Side chains at the interface of a minibinder and a thiol:disulfide interchange protein

The surface this binder covers is a mixed one. Helices and strands of the target supply a patch of hydrophobic side chains, a loop runs along one side, and acidic and basic residues sit around the edges. The target is a thiol:disulfide interchange protein from Planctomycetota, and the sequence used here may be just one domain of it.

The target sequence is: MSETKTKTKSDGIHPVNQSAYCFTFRNRIRMRLLASLTFCLLFFSTASAEIRWNNSIESTIESARASRKPILVFVTTDWCHFCKKMKQETWSAPNVSVPISQHFETLILDGDRNKEVVNKMGLKSFPVTLLYTPDGHFVDQQNGYMSTAKVMTWLNSKLR

The starting design, a minibinder of 78 residues, is: QRRRRLSRRIVRRIVRALRRAGGNRSYFELFMIIEELRQAGFSPDEILAGIREASRRGVITDRDFEVLYEIARRRAAQ

Folding the sequences together gives this model.
Amino acid sequence: MSETKTKTKSDGIHPVNQSAYCFTFRNRIRMRLLASLTFCLLFFSTASAEIRWNNSIESTIESARASRKPILVFVTTDWCHFCKKMKQETWSAPNVSVPISQHFETLILDGDRNKEVVNKMGLKSFPVTLLYTPDGHFVDQQNGYMSTAKVMTWLNSKLR
Amino acid sequence: QRRRRLSRRIVRRIVRALRRAGGNRSYFELFMIIEELRQAGFSPDEILAGIREASRRGVITDRDFEVLYEIARRRAAQ
Repeated sequence: MSETKTKTKSDGIHPVNQSAYCFTFRNRIRMRLLASLTFCLLFFSTASAEIRWNNSIESTIESARASRKPILVFVTTDWCHFCKKMKQETWSAPNVSVPISQHFETLILDGDRNKEVVNKMGLKSFPVTLLYTPDGHFVDQQNGYMSTAKVMTWLNSKLR
Repeated sequence: QRRRRLSRRIVRRIVRALRRAGGNRSYFELFMIIEELRQAGFSPDEILAGIREASRRGVITDRDFEVLYEIARRRAAQ
């Protein structure tokens, strides 16, 4: 009894063809020129380790729509000791600042300078950290101080 | 007459955007609606009039009206 060979799908998903960000300028290959351009592009593409806080809602929304990154919002006041502690410790620690700067659009709101906005967001105590989708849908919030470990646990549990 | 046509266009856009957002619209979802109207080329006064018309027709909630109107007023002053 002859067994029919089953053809298995061998050509499934093709990887997305990504062109290199290096430009080749000419028909001739020049190793010194190509190495120089590659070196410049590597410097340009180095991710910042520090969180770049945006303070404009419009700019943050525009960036989130373009990047499709979720939006992390930190709401503070100048008189808030735990807000200062989070700025100095939580947000500055590389195990927090590196992944957040890479994966989130980040907005800081001063509650004293944005009283109407903060009121319309329903916020009554500080600090508050809020998470939104790239389309601005509310995901979750955390009231009060968060350590580096707490921030990372929280974000990982909400965005997976 | 032209003003009425513009207001109906704005109301349709607001209702469509609210349907995309679903219930419990966040401040940012409502902010994005205003920015979409601005990017579509509506003037600040047209946007404010359209929001008022949406409220008059009862097709938006009182909370959504209050937030949309405040955002549109702030954006008009900038």

Every structure and outcome below is a computer prediction, and none has been tested in the lab. Each variant adds one mutation to the current lead, the best design up to that point, and is compared with it. At first the lead is the starting design.

What happens when an aromatic ring gives way to a small acid? F31D changes Phe31, in the binder's second helix, which lies against the target's Ile57, Glu58 and Ile61. The variant is a far poorer predicted binder, and it cannot be placed on the target with confidence. Aspartate offers the isoleucines little hydrophobic surface and would bring a negative charge near Glu58, and both probably count against it.

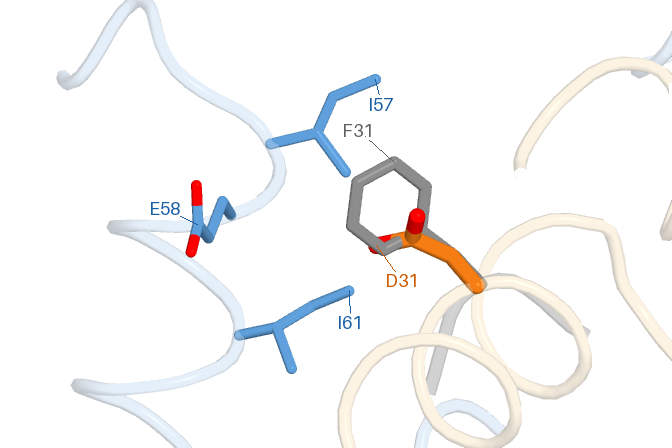
F31D laid onto the earlier design's pose near Ile57, Glu58 and Ile61, with the old side chain in gray, the new one in orange and target residues in blue. In every panel, a dashed line is a polar contact in that particular model; the text follows the consensus of the predictions, so the two can differ.

How does a ring fare beside the target's loop? E29F replaces Glu29, also in the second helix, which touches the target's Gly136 and His137 and forms a hydrogen bond with the histidine. The modelled interaction gets weaker. Phe29 still touches His137 and makes a backbone-to-backbone hydrogen bond with Gly136, while the binder's Asn24 and Gln39 gain hydrogen bonds to the target's Phe138 backbone and Arg65, respectively. These gains apparently do not make up for the lost hydrogen bond to His137.

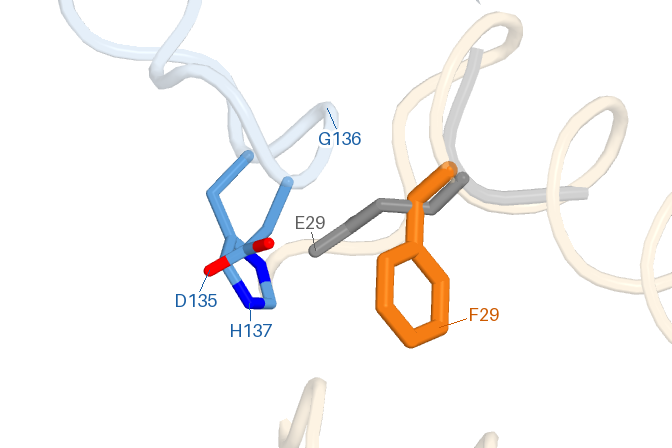
E29F beside the target's Asp135, Gly136 and His137.

Would an aliphatic side chain suit that position? E29L puts leucine in place of the same Glu29, the binder's hydrogen-bonding partner for the target's His137. This is predicted to impair binding severely, and no reliable pose emerges. Neither hydrophobic replacement can hydrogen bond through its side chain, which suggests that this spot calls for a polar group. The contacts do not explain why leucine fares worse than phenylalanine.

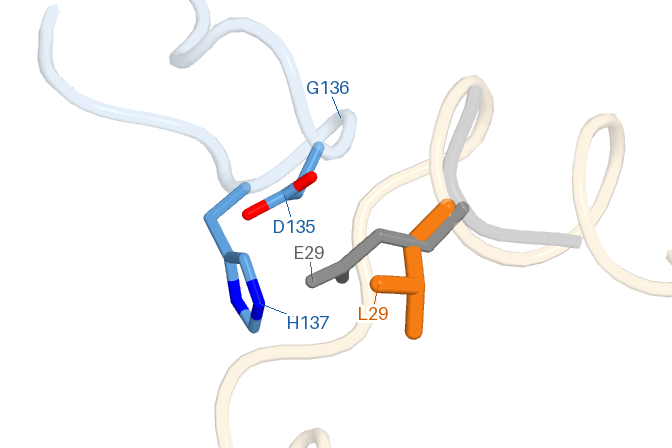
E29L with the target's Asp135, Gly136 and His137.

What does histidine do in place of an acid in the binder's fourth helix? E70H changes Glu70, which rests against the target's Lys120 and sits close to the similarly charged Glu116. The variant is a much better predicted binder and becomes the current lead. His70 lies against both Glu116 and Lys120. A likely reason is that a compact, polar and mostly uncharged ring removes the repulsion from Glu116 while keeping the contact with the lysine.

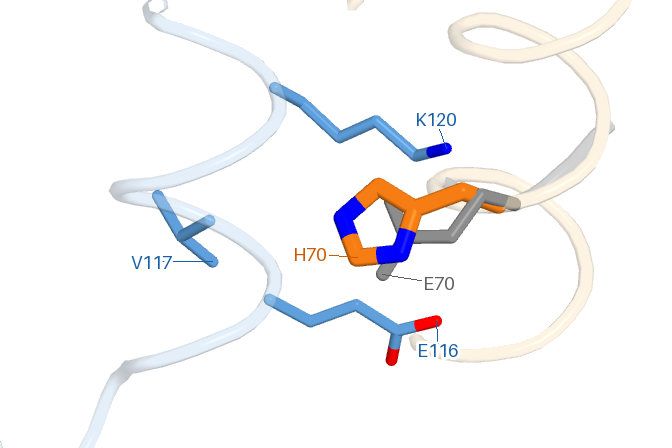
E70H near the target's Glu116, Val117 and Lys120.

What about a full positive charge there? H70K replaces the new His70, which touches the target's Glu116 and Lys120, with lysine. The mutation is computed to be strongly unfavorable, leaving the binder's position uncertain. Lysine could in principle pair with Glu116, but it would also approach Lys120. With opposite charges so near each other on the target, a side chain of either sign may meet repulsion.

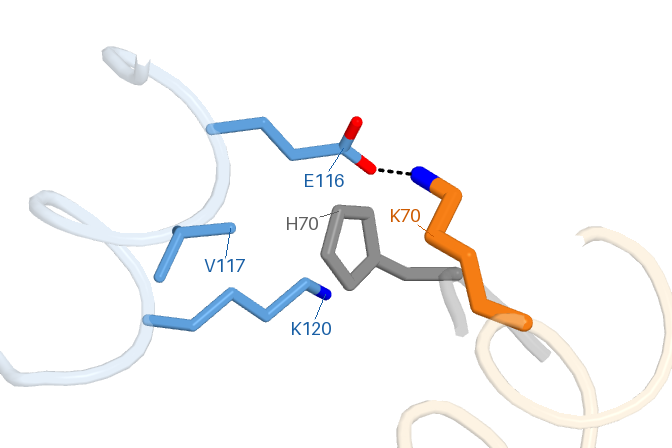
H70K near the target's Glu116, Val117 and Lys120.

Does one added hydroxyl matter? F31Y returns to the binder's Phe31, whose ring contacts the target's Ile57, Glu58 and Ile61. The modelled interaction gets stronger, and this variant takes over as the current lead, now carrying both E70H and F31Y. Tyr31 keeps those contacts and adds a hydrogen bond to Glu58. Elsewhere, the binder's Gln39 gains a hydrogen bond to the target's Arg65, and its Phe28 loses touch with Ile71. Tyrosine seems to suit a site that is partly oily and partly acidic, offering a ring to the isoleucines and a donor to the glutamate, neither of which aspartate could supply.

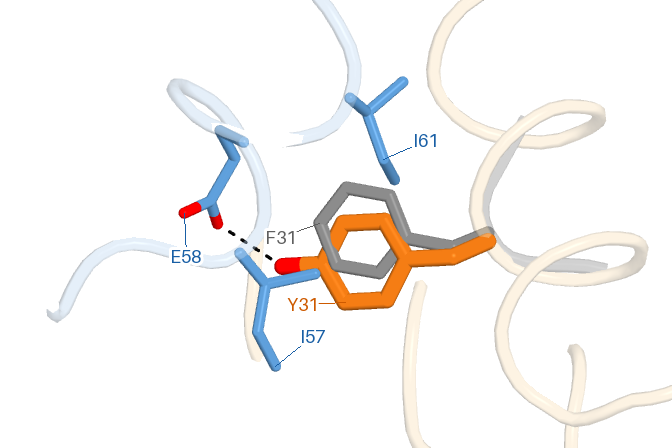
F31Y against the target's Ile57, Glu58 and Ile61.

What follows from reversing a charge one helical turn away? E35R changes the binder's Glu35, which sits near the negative charge of the target's Glu58. Predicted binding is essentially unchanged, so the current lead stays. Arg35 forms a salt bridge with Glu58 and touches Ile61, but it also comes close to the positive Arg65. The binder loses the Gln39 hydrogen bond to Arg65, along with the contacts of Met32 with the target's Gly136 and of Arg74 with Val117. One repulsion is traded for another, and the gains and losses plausibly cancel.

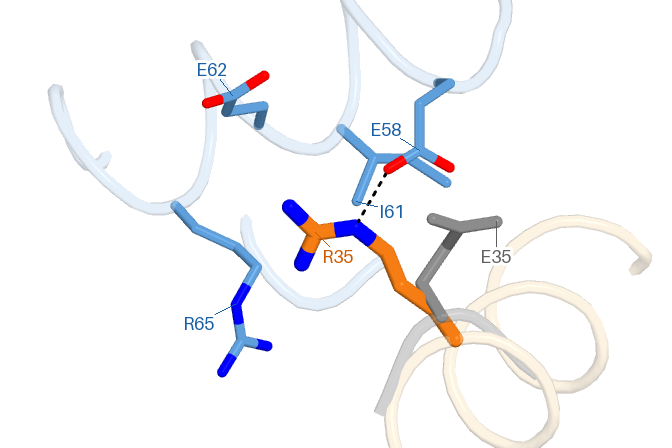
E35R among the target's Glu58, Ile61, Glu62 and Arg65.

How much does a residue at the fringe contribute? R63N shortens Arg63, in the binder's fourth helix, which only grazes the target's Lys120. The variant is about level with the current lead by the score and is not carried forward. Asn63 makes no consistent contact with the target. There was probably little here to lose, and asparagine adds nothing in its place.

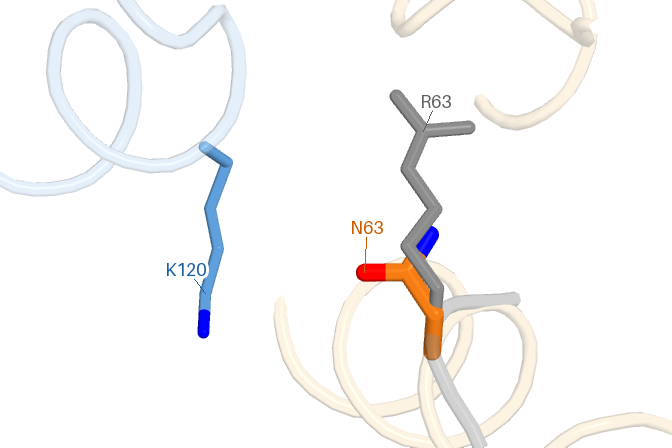
R63N with the target's Lys120.

How does a larger ring behave at position 70? H70Y replaces the binder's His70, which in the current lead touches the target's Glu116, Val117 and Lys120. The variant is far inferior by the score, with no trustworthy placement on the target. Tyrosine is uncharged, so avoiding a charge is evidently not enough. Histidine's smaller size or its ring nitrogens may matter too, though without a dependable pose these cannot be told apart.

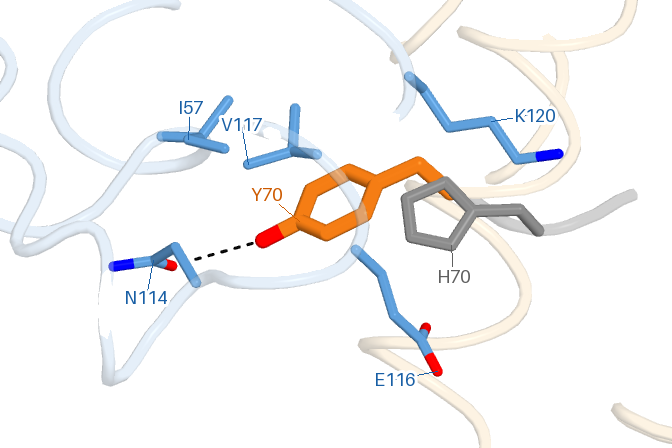
H70Y with the target's Ile57, Asn114, Glu116, Val117 and Lys120.

What if a large side chain is trimmed to a methyl group? Y27A changes Tyr27, in the binder's second helix, which lies across the target's Val117, Lys120 and Met121. The modelled interaction gets much weaker, and the binder has no well-defined pose. Alanine is presumably too short to cover the valine, the methionine and the hydrocarbon stretch of the lysine.

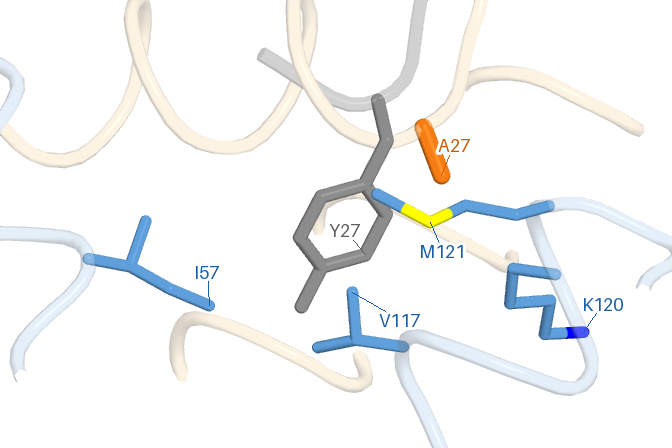
Y27A near the target's Ile57, Val117, Lys120 and Met121.

What does extra bulk do in the loop just before that helix? S26W changes the binder's Ser26, which touches the target's Tyr132 and hydrogen bonds to the backbone of Gly136. The result is a far poorer predicted binder, whose place on the target is in doubt. Serine can bring its hydroxyl to a backbone at very close quarters. Tryptophan is unlikely to reproduce that bond and may simply not fit.

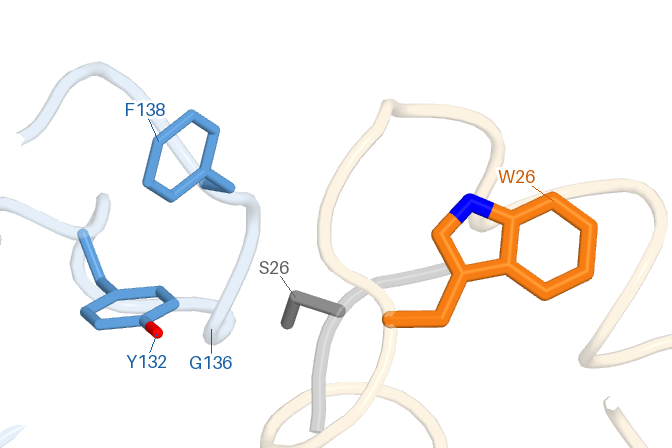
S26W beside the target's Tyr132, Gly136 and Phe138.

How does a medium-sized hydrophobic residue compare with tyrosine? Y27L revisits the binder's Tyr27 and its contacts with the target's Val117, Lys120 and Met121. The change is computed to be highly unfavorable. Leu27 still meets Val117 and Met121 but no longer reaches Lys120. The rest of the interface shifts as well: the binder's Tyr31 loses its hydrogen bond to Glu58, His70 leaves Glu116 and Met32 leaves Gly136. New contacts, including a salt bridge from the binder's Arg74 to Glu58, do not compensate. Together with the alanine result, this suggests that the position needs the reach and breadth of the tyrosine ring.

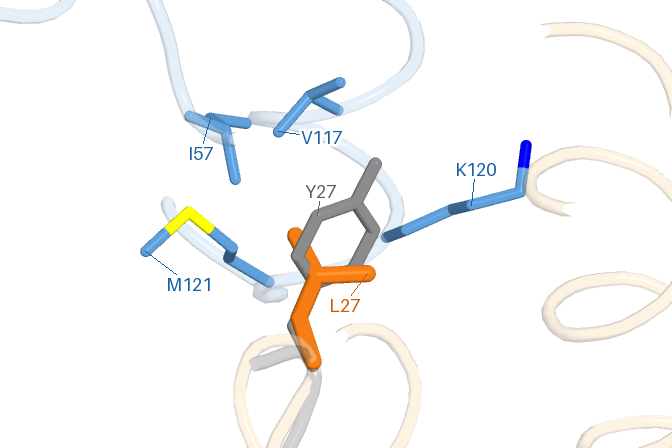
Y27L near the target's Ile57, Val117, Lys120 and Met121.

What happens with a charge in the middle of the hydrophobic patch? F28R replaces Phe28, in the binder's second helix, which nestles among the target's Ile57, Ile61, Val73, Leu107 and Tyr132. It is predicted to impair binding greatly, and no convincing complex results. Arginine would have to shed water to enter this largely nonpolar pocket, with no acid among those residues to pair with, which is the probable cost.

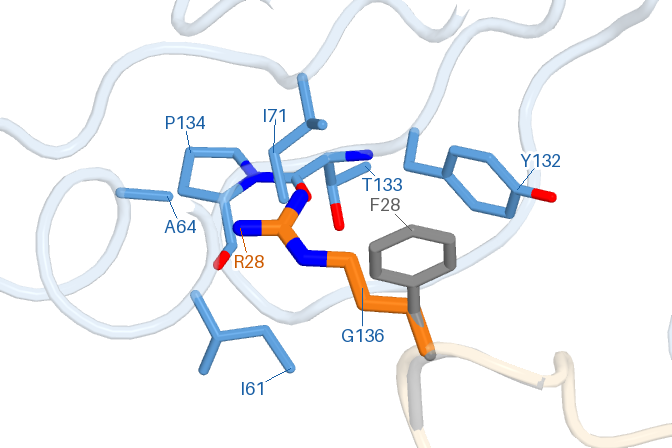
F28R laid onto the earlier design's pose, with the target's Ile61, Ala64, Ile71, Tyr132, Pro134 and Gly136.

How does tyrosine fare near the end of the binder's fourth helix? R75Y changes Arg75, which lies against the target's Glu58 and forms a salt bridge with it. The variant is greatly inferior by the score. Tyr75 only brushes Glu58, and the salt bridge is gone. Although tyrosine serves this same glutamate well from position 31, from here a long, flexible, positive side chain appears to be the better match.

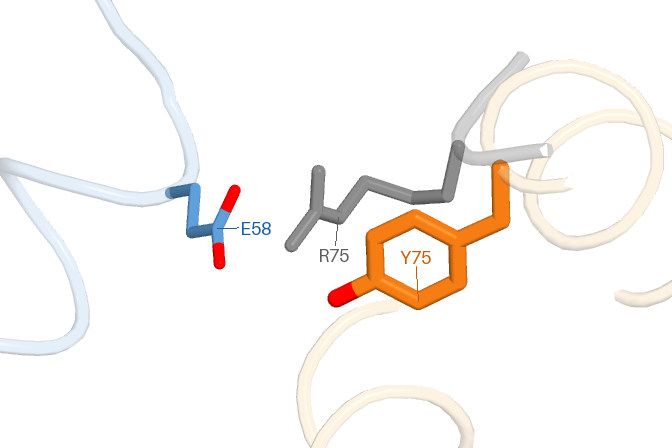
R75Y with the target's Glu58.

What about a modest, polar change at position 26? S26N swaps in asparagine for the binder's Ser26, which sits against the target's Tyr132 and bonds to the Gly136 backbone. The modelled interaction gets far weaker, and the pose is unreliable. Asparagine can form hydrogen bonds, so polarity alone does not seem sufficient. Both it and tryptophan are larger than serine, pointing to a tight space or a strict bonding geometry.

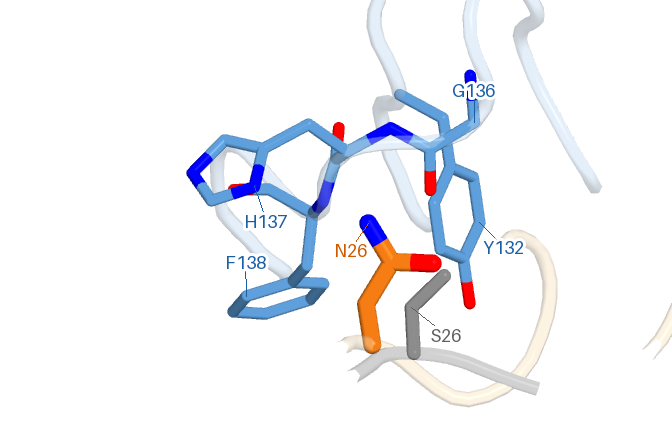
S26N laid onto the earlier design's pose, near the target's Tyr132, Gly136, His137 and Phe138.

How does a short amide do at position 75? R75N replaces the binder's Arg75, the salt-bridge partner of the target's Glu58. The variant is a poorer predicted binder, though the drop is smaller than with tyrosine. Asn75 has no lasting contact with the target, and the binder's Tyr31 loses its hydrogen bond to Glu58. The binder's Arg38 picks up a salt bridge to that glutamate, which may soften the loss, while its Glu35 ends up against Glu58 and near the target's negative Glu62. Both replacements suggest that the charge pair made from position 75 is worth keeping.

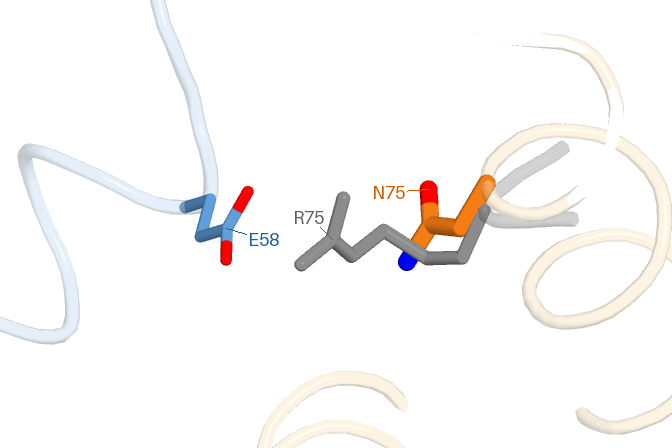
R75N with the target's Glu58.

The best design overall carries E70H and F31Y. It is a much better predicted binder than the starting design, and its interface is modelled with confidence.

Its sequence is: QRRRRLSRRIVRRIVRALRRAGGNRSYFELYMIIEELRQAGFSPDEILAGIREASRRGVITDRDFEVLYHIARRRAAQ

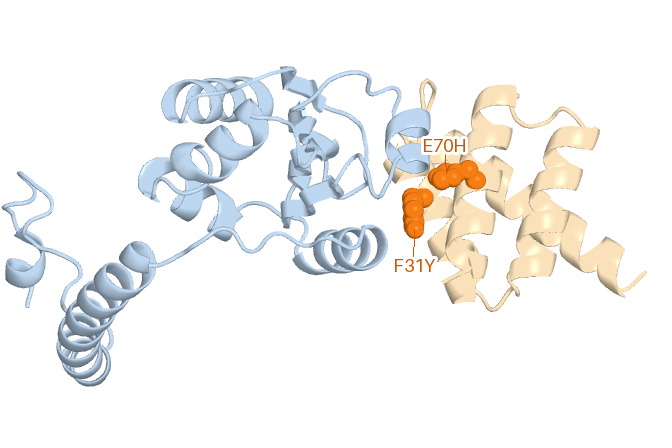
The whole final complex, with the target in pale blue, the binder in pale orange and the side chains that differ from the start as orange spheres.

For this target, the predictions favor aromatic side chains at the heart of the binder's second helix. Phe28 fills the pocket formed by the target's Ile57, Ile61, Val73, Leu107 and Tyr132. Tyr27 spans Val117, Lys120 and Met121, and Tyr31 covers the isoleucines while hydrogen bonding to Glu58. Charged replacements at 28 and 31, and smaller ones at 27, are best avoided.

Around that core, the predictions favor well-fitted polar residues on the binder: a small serine at 26 for the target's Gly136 backbone, glutamate at 29 for His137, histidine at 70 beside Glu116 and Lys120, and arginine at 75 for Glu58. They disfavor extra bulk at 26, hydrophobic side chains at 29, a full charge or a tyrosine at 70, and loss of the positive charge at 75. Positions 35 and 63 look more forgiving, on the evidence of one mutation each.